The starting design is a helical minibinder of 90 residues, modelled against the flagellar protein FliJ from Halobacteroidaceae. It lies across two helical stretches of the target, one near the N-terminus and one far along the chain, and reaches the loop leading into the first. All structures and binding effects here are computed, and however plausible, none has been measured.

Target sequence: MQQFDFKMEKVLDYRQQEEDMIQQELTKIQSVLKKEKEKLNKLVTNKCEIQTKLKEKESNGINLQQAVMYRDHLEVLAAEIEEQKQVVAQIKEEFEKCRSRLLDKTKECKMLNKLKERQFANYKEEFLKEEQKNIDELATNNFIRQADNNQAVI

Starting binder sequence: MSDERADLLAFFTAAWIAAEKDPDDEAALDRMEEASGDPGLLPRGFEAFEAYADENMGEAWMRLSMSELLAELMEENPEVRRKAEEILAQ

Backbone model:
Amino acid sequence: MQQFDFKMEKVLDYRQQEEDMIQQELTKIQSVLKKEKEKLNKLVTNKCEIQTKLKEKESNGINLQQAVMYRDHLEVLAAEIEEQKQVVAQIKEEFEKCRSRLLDKTKECKMLNKLKERQFANYKEEFLKEEQKNIDELATNNFIRQADNNQAVI
Amino acid sequence: MSDERADLLAFFTAAWIAAEKDPDDEAALDRMEEASGDPGLLPRGFEAFEAYADENMGEAWMRLSMSELLAELMEENPEVRRKAEEILAQ
Repeated sequence: MQQFDFKMEKVLDYRQQEEDMIQQELTKIQSVLKKEKEKLNKLVTNKCEIQTKLKEKESNGINLQQAVMYRDHLEVLAAEIEEQKQVVAQIKEEFEKCRSRLLDKTKECKMLNKLKERQFANYKEEFLKEEQKNIDELATNNFIRQADNNQAVI
Repeated sequence: MSDERADLLAFFTAAWIAAEKDPDDEAALDRMEEASGDPGLLPRGFEAFEAYADENMGEAWMRLSMSELLAELMEENPEVRRKAEEILAQ
């Protein structure tokens, strides 16, 4: 009886290597997404701080030049926030695409492992049948030899 | 293509599609094998698929997704598609 040979072992190995590569890619994208979300949060916080400072100055009598400078700054921050939102959205899309690829690959690996388990169970059953056949043949041969020896003694 | 080979390929194809719909349903493959009346059908179907892929899908077939491979198998073999669809309808 030959050793167990799962004929799609190369396919399973390749799928597992791809799964690992996609997981590494997902981790990198997740790190980038976290950093870009942090940048967005800092921009939003900065805009809120500037708005608060402007409101305080307006209550206390702001001169026209100062008011223009604050409002110009807020306009720049608003534009930067919108640009950063687009960056975050693009990275979120790449994250979801990569996650979907990972889920698909994980499903294939699970199914290939289940097929391997079923083939191993069949191999094990065939192996046990062959071992029982060999045992039965040995017992038959020993019986015949013992009968011949008994005849020769007599 | 022989009827036996088409039956094996169809069963493997149907089994993969069914299992893919609910990967956590471990019993789905067991139910399909029991319904077939042949407990060795899935391993033999798997071997028939590997042989078909080696003969017909080029050296790089191992790098393609199983969904892509089975879609090509069914496209090139309408009899296999028909048989697999019949199995899935049960």

From binder helix 1, W16 rests against target E108, M111, L112 and L115, with F12 also on L115 and E20 on M111. In helix 2, binder D30 and E33 form salt bridges with target R118. Helix 3 places L42 against target L115 and R118, and its F46 spans target F6, M8, L115 and Q119. Binder E50 and W61 touch target M8, and M62 touches target V11. Backbone hydrogen bonds link binder M62 and L64 to target R15, and binder M66 to target E108. Each round changes the parent, meaning the best binder so far.

Round 1. Given E68P, the model expects essentially unaltered binding. Position 68 is in binder helix 5, and neither glutamate nor proline keeps a contact with the target there. Proline often disrupts helices, but this site seems to tolerate it. The starting design remains the parent.

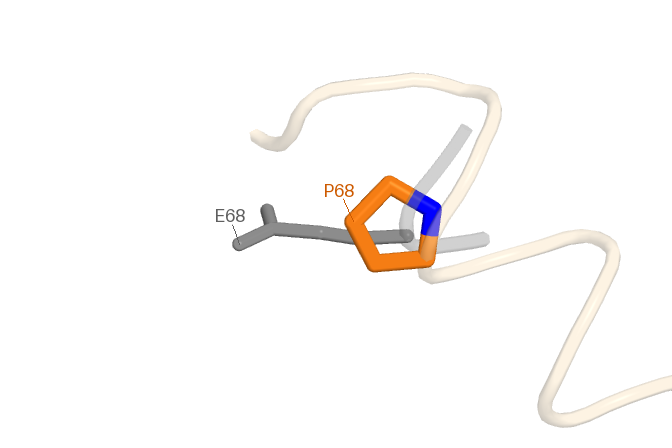
Binder change E68P, with the old side chain gray and the new one orange; target residues, blue in close-ups, are too distant to appear here. Only one of the repeated predictions is pictured each time, with dashes for its possible hydrogen bonds; a bond that most other predictions lack is treated as absent in the text.

Round 2. The L64Y variant is predicted to bind about as well as the parent. This residue, in the loop between binder helices 4 and 5, makes a backbone hydrogen bond to target R15 as either leucine or tyrosine. A main-chain contact plausibly cares little about this swap. The change is not kept.

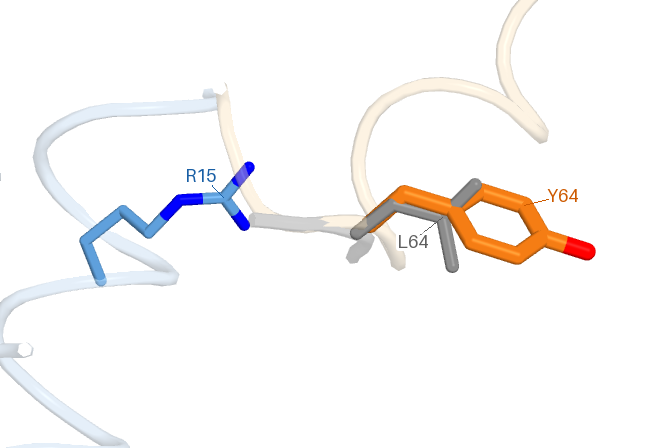
Binder change L64Y beside target R15.

Round 3. The predicted affinity of W16Y/M62D is lower than the parent's. In the parent, binder W16 covers the target patch around M111 and L112, while M62 in helix 4 touches target V11 and bonds through its backbone to R15. The variant cannot be placed reliably, so its contacts are unknown. A smaller, more polar ring and a charge beside valine could each weaken hydrophobic packing, and their effects cannot be separated. The parent stays.

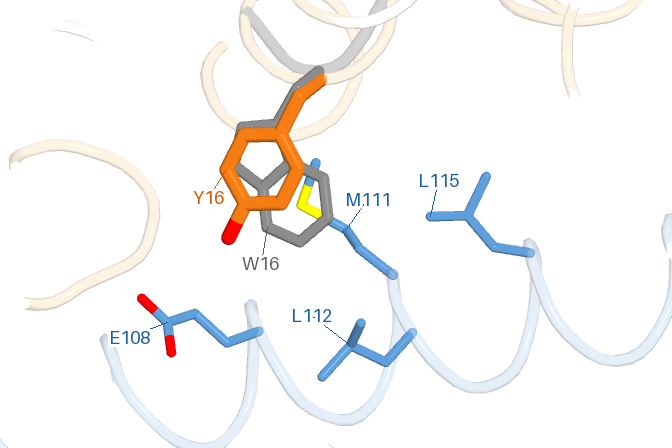
W16Y, with the variant laid onto the parent's pose, near target E108, M111, L112 and L115.

Round 4. With W16Y/L64E in place, the modelled binder underperforms the parent. Again no dependable pose emerges to show what becomes of the W16 packing or of the bond from binder position 64 to target R15. W16Y is common to this round and the previous one, which suggests that the broad indole ring matters, although it is not tested alone. Both changes are dropped.

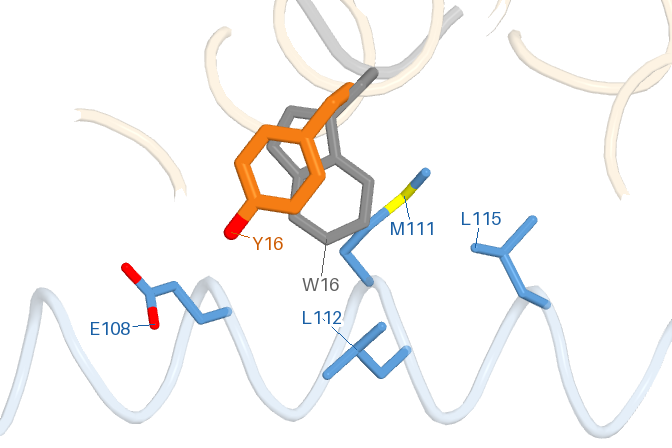
Binder change W16Y with target E108, M111, L112 and L115.

Round 5. The M66S variant shows reduced binding in the prediction. M66, in binder helix 5, lies against target E108 and also makes a backbone hydrogen bond to it. With serine, the binder's placement becomes uncertain. Serine has the same backbone groups, so a likely cost is the loss of a side chain long enough to lie along the glutamate. Methionine stays.

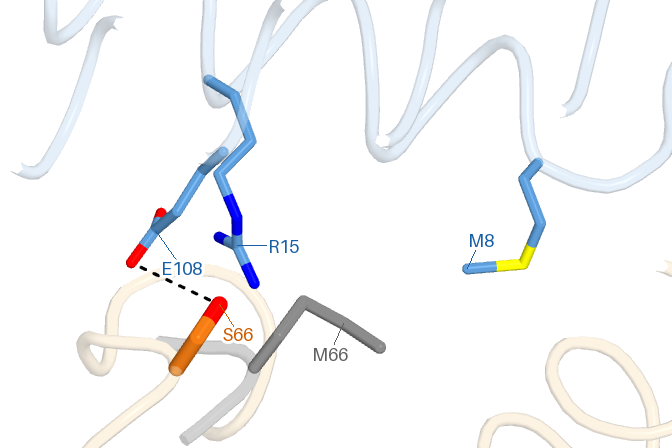
Binder change M66S near target M8, R15 and E108.

Round 6. For predicted binding, E50G is beneficial. Glutamate in binder helix 3 leans on target M8, which glycine hardly reaches. New contacts appear elsewhere: binder D22 makes a backbone hydrogen bond to target K107, binder D25 meets M111, and binder M66 meets L112. The gain may come from a small shift in how the binder sits, since the local contact does not explain it. This variant becomes the parent.

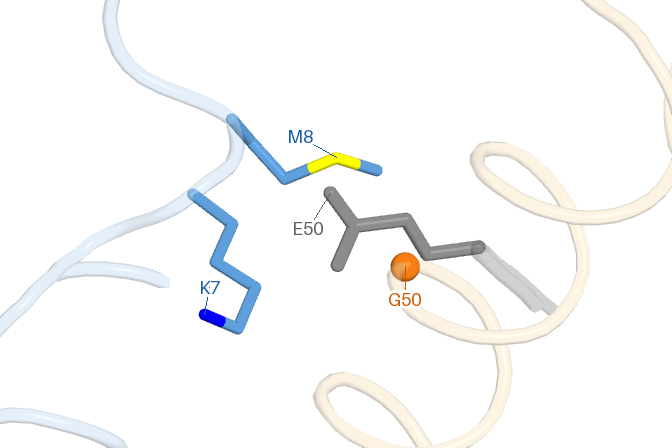
Binder change E50G beside target K7 and M8.

Round 7. Given G50E/W61L, the model expects improved binding. The restored E50 touches target M8 and hydrogen bonds to Q119. In helix 4, L61 keeps the tryptophan's contact with target V11 and its backbone bond to R15, but gives up M8 in this model. Binder L29 gains target M111 and D30 gains a salt bridge to K114, while binder P43 loses R118 and F46 loses L112.

The variant differs from the start only by W61L, yet outranks a design that already beat the start. Leucine therefore seems preferable at position 61, perhaps because it fits more easily against the target helix. Both changes carry forward.

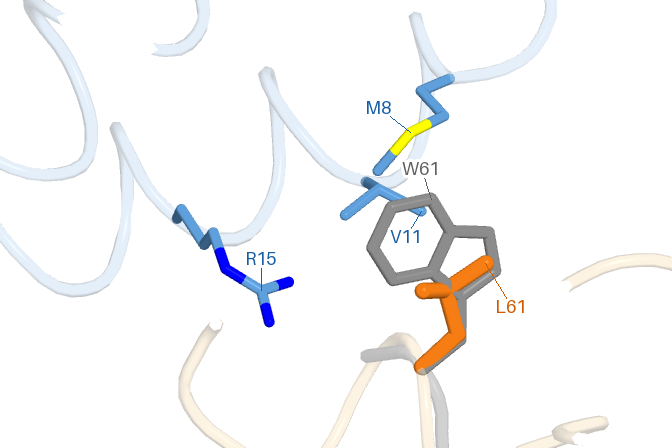
Binder change W61L with target M8, V11 and R15.

Round 8. The E33Y variant is predicted to bind worse than the parent. E33 in binder helix 2 forms a salt bridge with target R118, whereas tyrosine only grazes the arginine. The bond from binder E50 to target Q119 also disappears, and a new contact from binder E26 to target K114 apparently does not compensate. Charge pairing seems to be this position's contribution, and E33 stays.

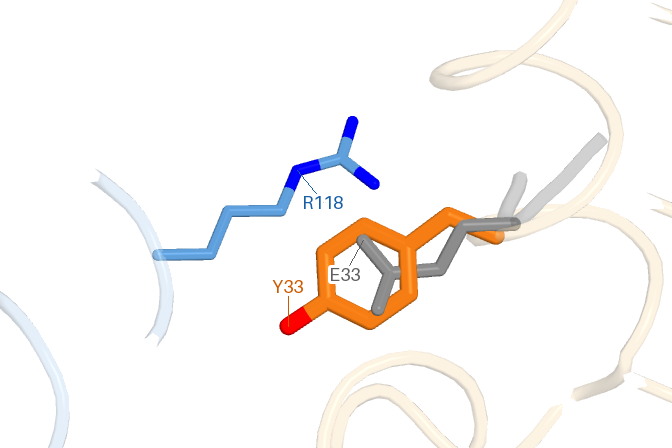
Binder change E33Y beside target R118.

Round 9. The computed affinity of L42D/L61I is about the same as the parent's. Aspartate at 42 gives up the leucine's packing against target L115 and R118. Isoleucine at 61 holds target V11 and R15 and adds M8. Elsewhere, binder M32 reaches target M111 and L115, while binder D30 loses its salt bridges. Gains and losses may cancel, and neither change is kept.

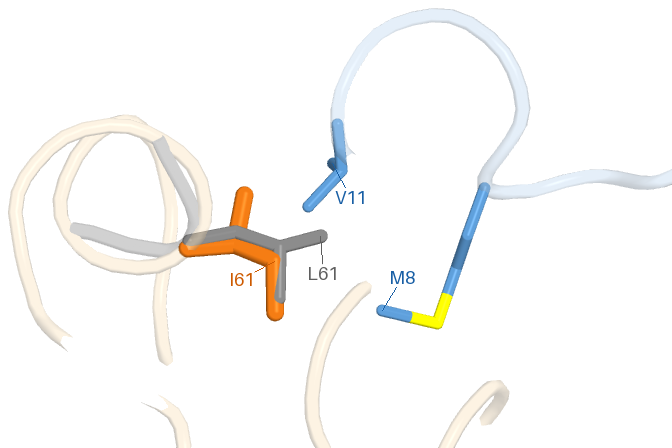
Binder change L61I with target M8 and V11.

Round 10. With E20D/E50S in place, the modelled binder matches the parent. D20 preserves the backbone hydrogen bond that E20 makes to target K107. S50 still touches target M8 but no longer bonds to Q119, while binder E26 picks up target K110 and K114. The Q119 bond thus looks dispensable, or at least replaceable. The parent is unchanged.

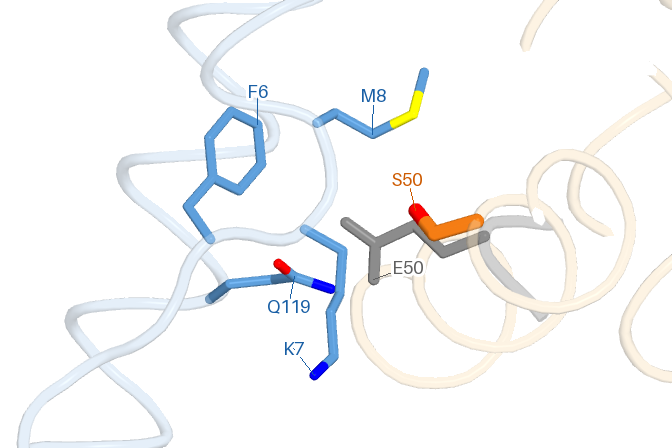
Binder change E50S among target F6, K7, M8 and Q119.

Round 11. The D25P variant shows improved binding in the prediction. D25, early in binder helix 2, touches target K107 and forms a salt bridge with K110. Proline gives up that bridge, keeps K107 and adds M111, which binder E20 now also touches. Its nonpolar ring suits methionine and the hydrocarbon stem of lysine, and it may also steady the start of the helix. P25 joins the parent.

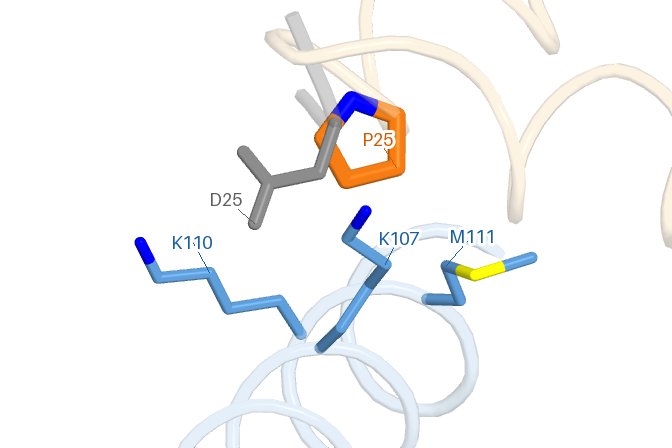
Binder change D25P with target K107, K110 and M111.

Round 12. For predicted binding, E20M/P43D is beneficial. M20 retains the backbone bond to target K107 and the contact with M111, and adds packing against D104 and K107. In helix 3, proline touches target R118 and N122; D43 lets go of N122 but adds a salt bridge to R118. Broader nonpolar contact and an extra charge pair are both reasonable sources of the gain, and neither can be credited alone. Both carry forward.

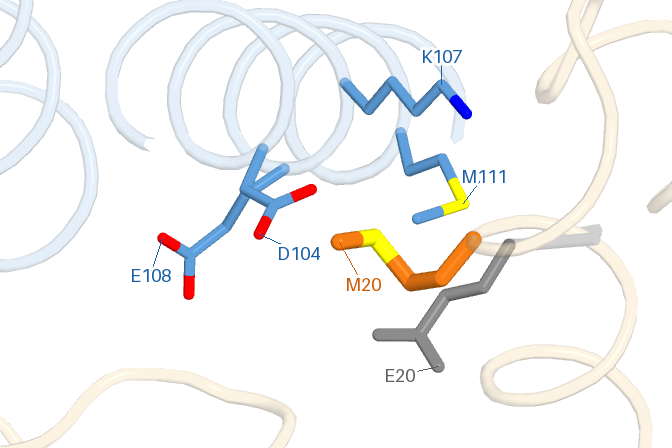
Binder change E20M among target D104, K107, E108 and M111.

Round 13. Given F12V/M20Y, the model expects diminished binding. Valine at 12 loses the phenylalanine's contact with target L115, presumably for lack of reach. Y20 keeps the K107 contacts and hydrogen bonds to target D104, but leaves M111. Each change removes packing from the target's hydrophobic patch, so either could be responsible, even though binder W16 regains L115. The parent stands.

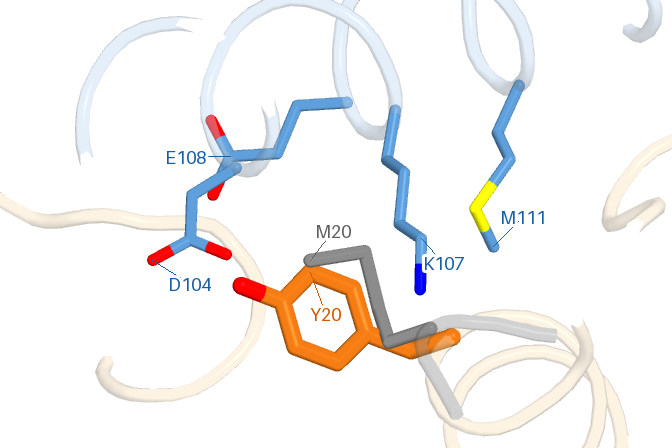
Binder change M20Y among target D104, K107, E108 and M111.

Round 14. The L42F/E50D variant is predicted to bind far worse than the parent. F42 holds target L115 but loses R118. The shorter D50 keeps target K7 while losing M8 and the bond to Q119. Distant contacts go too, including binder M20 with target M111 and binder P25 with K107. Other replacements at both positions shed local contacts without such a penalty, so the bulky ring, or the pair together, may be shifting the whole binder. Neither change is kept.

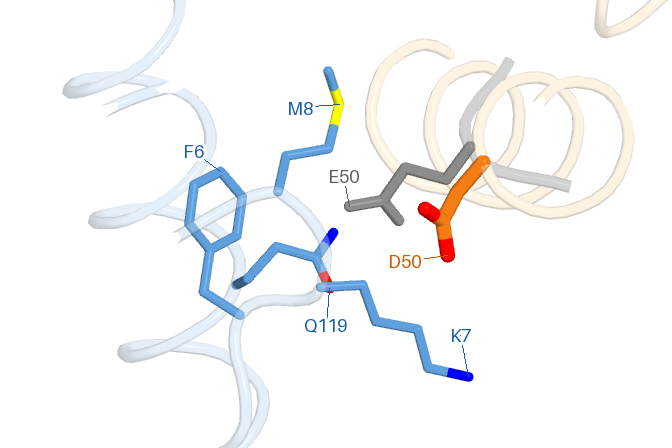
Binder change E50D among target F6, K7, M8 and Q119.

Round 15. The computed affinity of L64Q is about the same as the parent's. Glutamine makes the same backbone hydrogen bond to target R15 as leucine and tyrosine, which supports a mainly backbone role for this loop position. L64 stays.

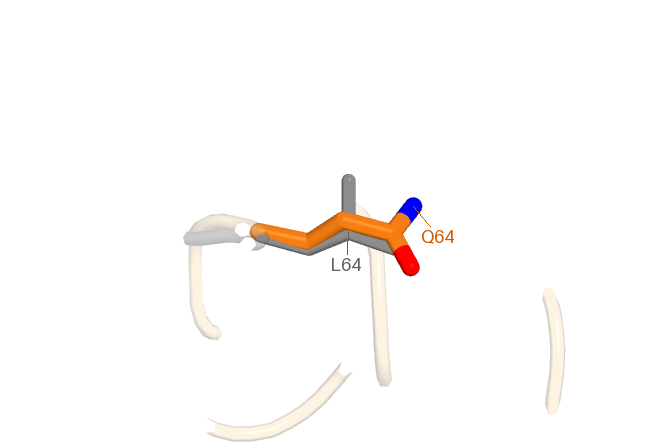
Binder change L64Q, with no target residue near enough to be drawn.

Round 16. With M66Q in place, the modelled binder matches the parent. Glutamine keeps both the packing and the backbone bond with target E108, and neighbouring binder S67 gains hydrogen bonds to that residue without an evident benefit. Set beside M66S, this suggests that side-chain length matters more than hydrophobicity at position 66. The change is not carried forward.

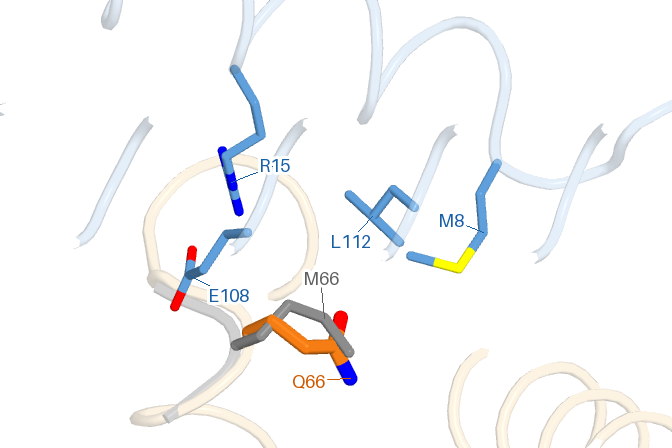
Binder change M66Q near target M8, R15, E108 and L112.

The best design overall is the round 12 variant, which differs from the start by E20M/D25P/P43D/W61L. It is predicted to bind far better than the start, and its interface is modelled with confidence.

Final binder sequence: MSDERADLLAFFTAAWIAAMKDPDPEAALDRMEEASGDPGLLDRGFEAFEAYADENMGEALMRLSMSELLAELMEENPEVRRKAEEILAQ

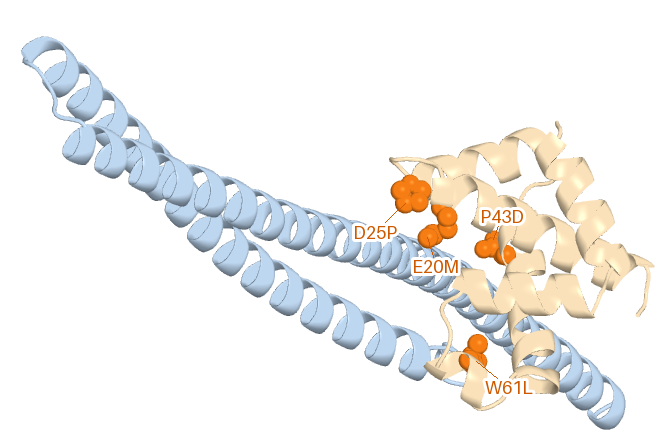
The whole final complex, with the target pale blue, the binder pale orange and the side chains that differ from the start as orange spheres.

The predictions favor a binder that covers target M111, L112 and L115 with nonpolar side chains. In the best design these include large aromatics at binder positions 12 and 16, with methionine at 20 and proline at 25 extending the cover toward target K107. Binder F46, which is never varied, links this patch to target F6 and M8, while leucine at 61 and methionine at 62 lie against target V11. Along the basic edge formed by target K114 and R118, the models favor acidic residues at binder positions 30, 33 and 43, with the most direct evidence for E33. Position 66 appears to need a side chain long enough to lie along target E108, either methionine or glutamine.

There is more freedom at binder position 64, which holds target R15 through its backbone, and at 68, which makes no lasting contact. Position 50 accepts glutamate, glycine or serine, depending on the rest of the design. The predictions argue against tyrosine at 33 and serine at 66. They also disfavor W16Y paired with an acid at 62 or 64, F12V with M20Y, and most strongly L42F with E50D, although the cost within each pair remains unassigned.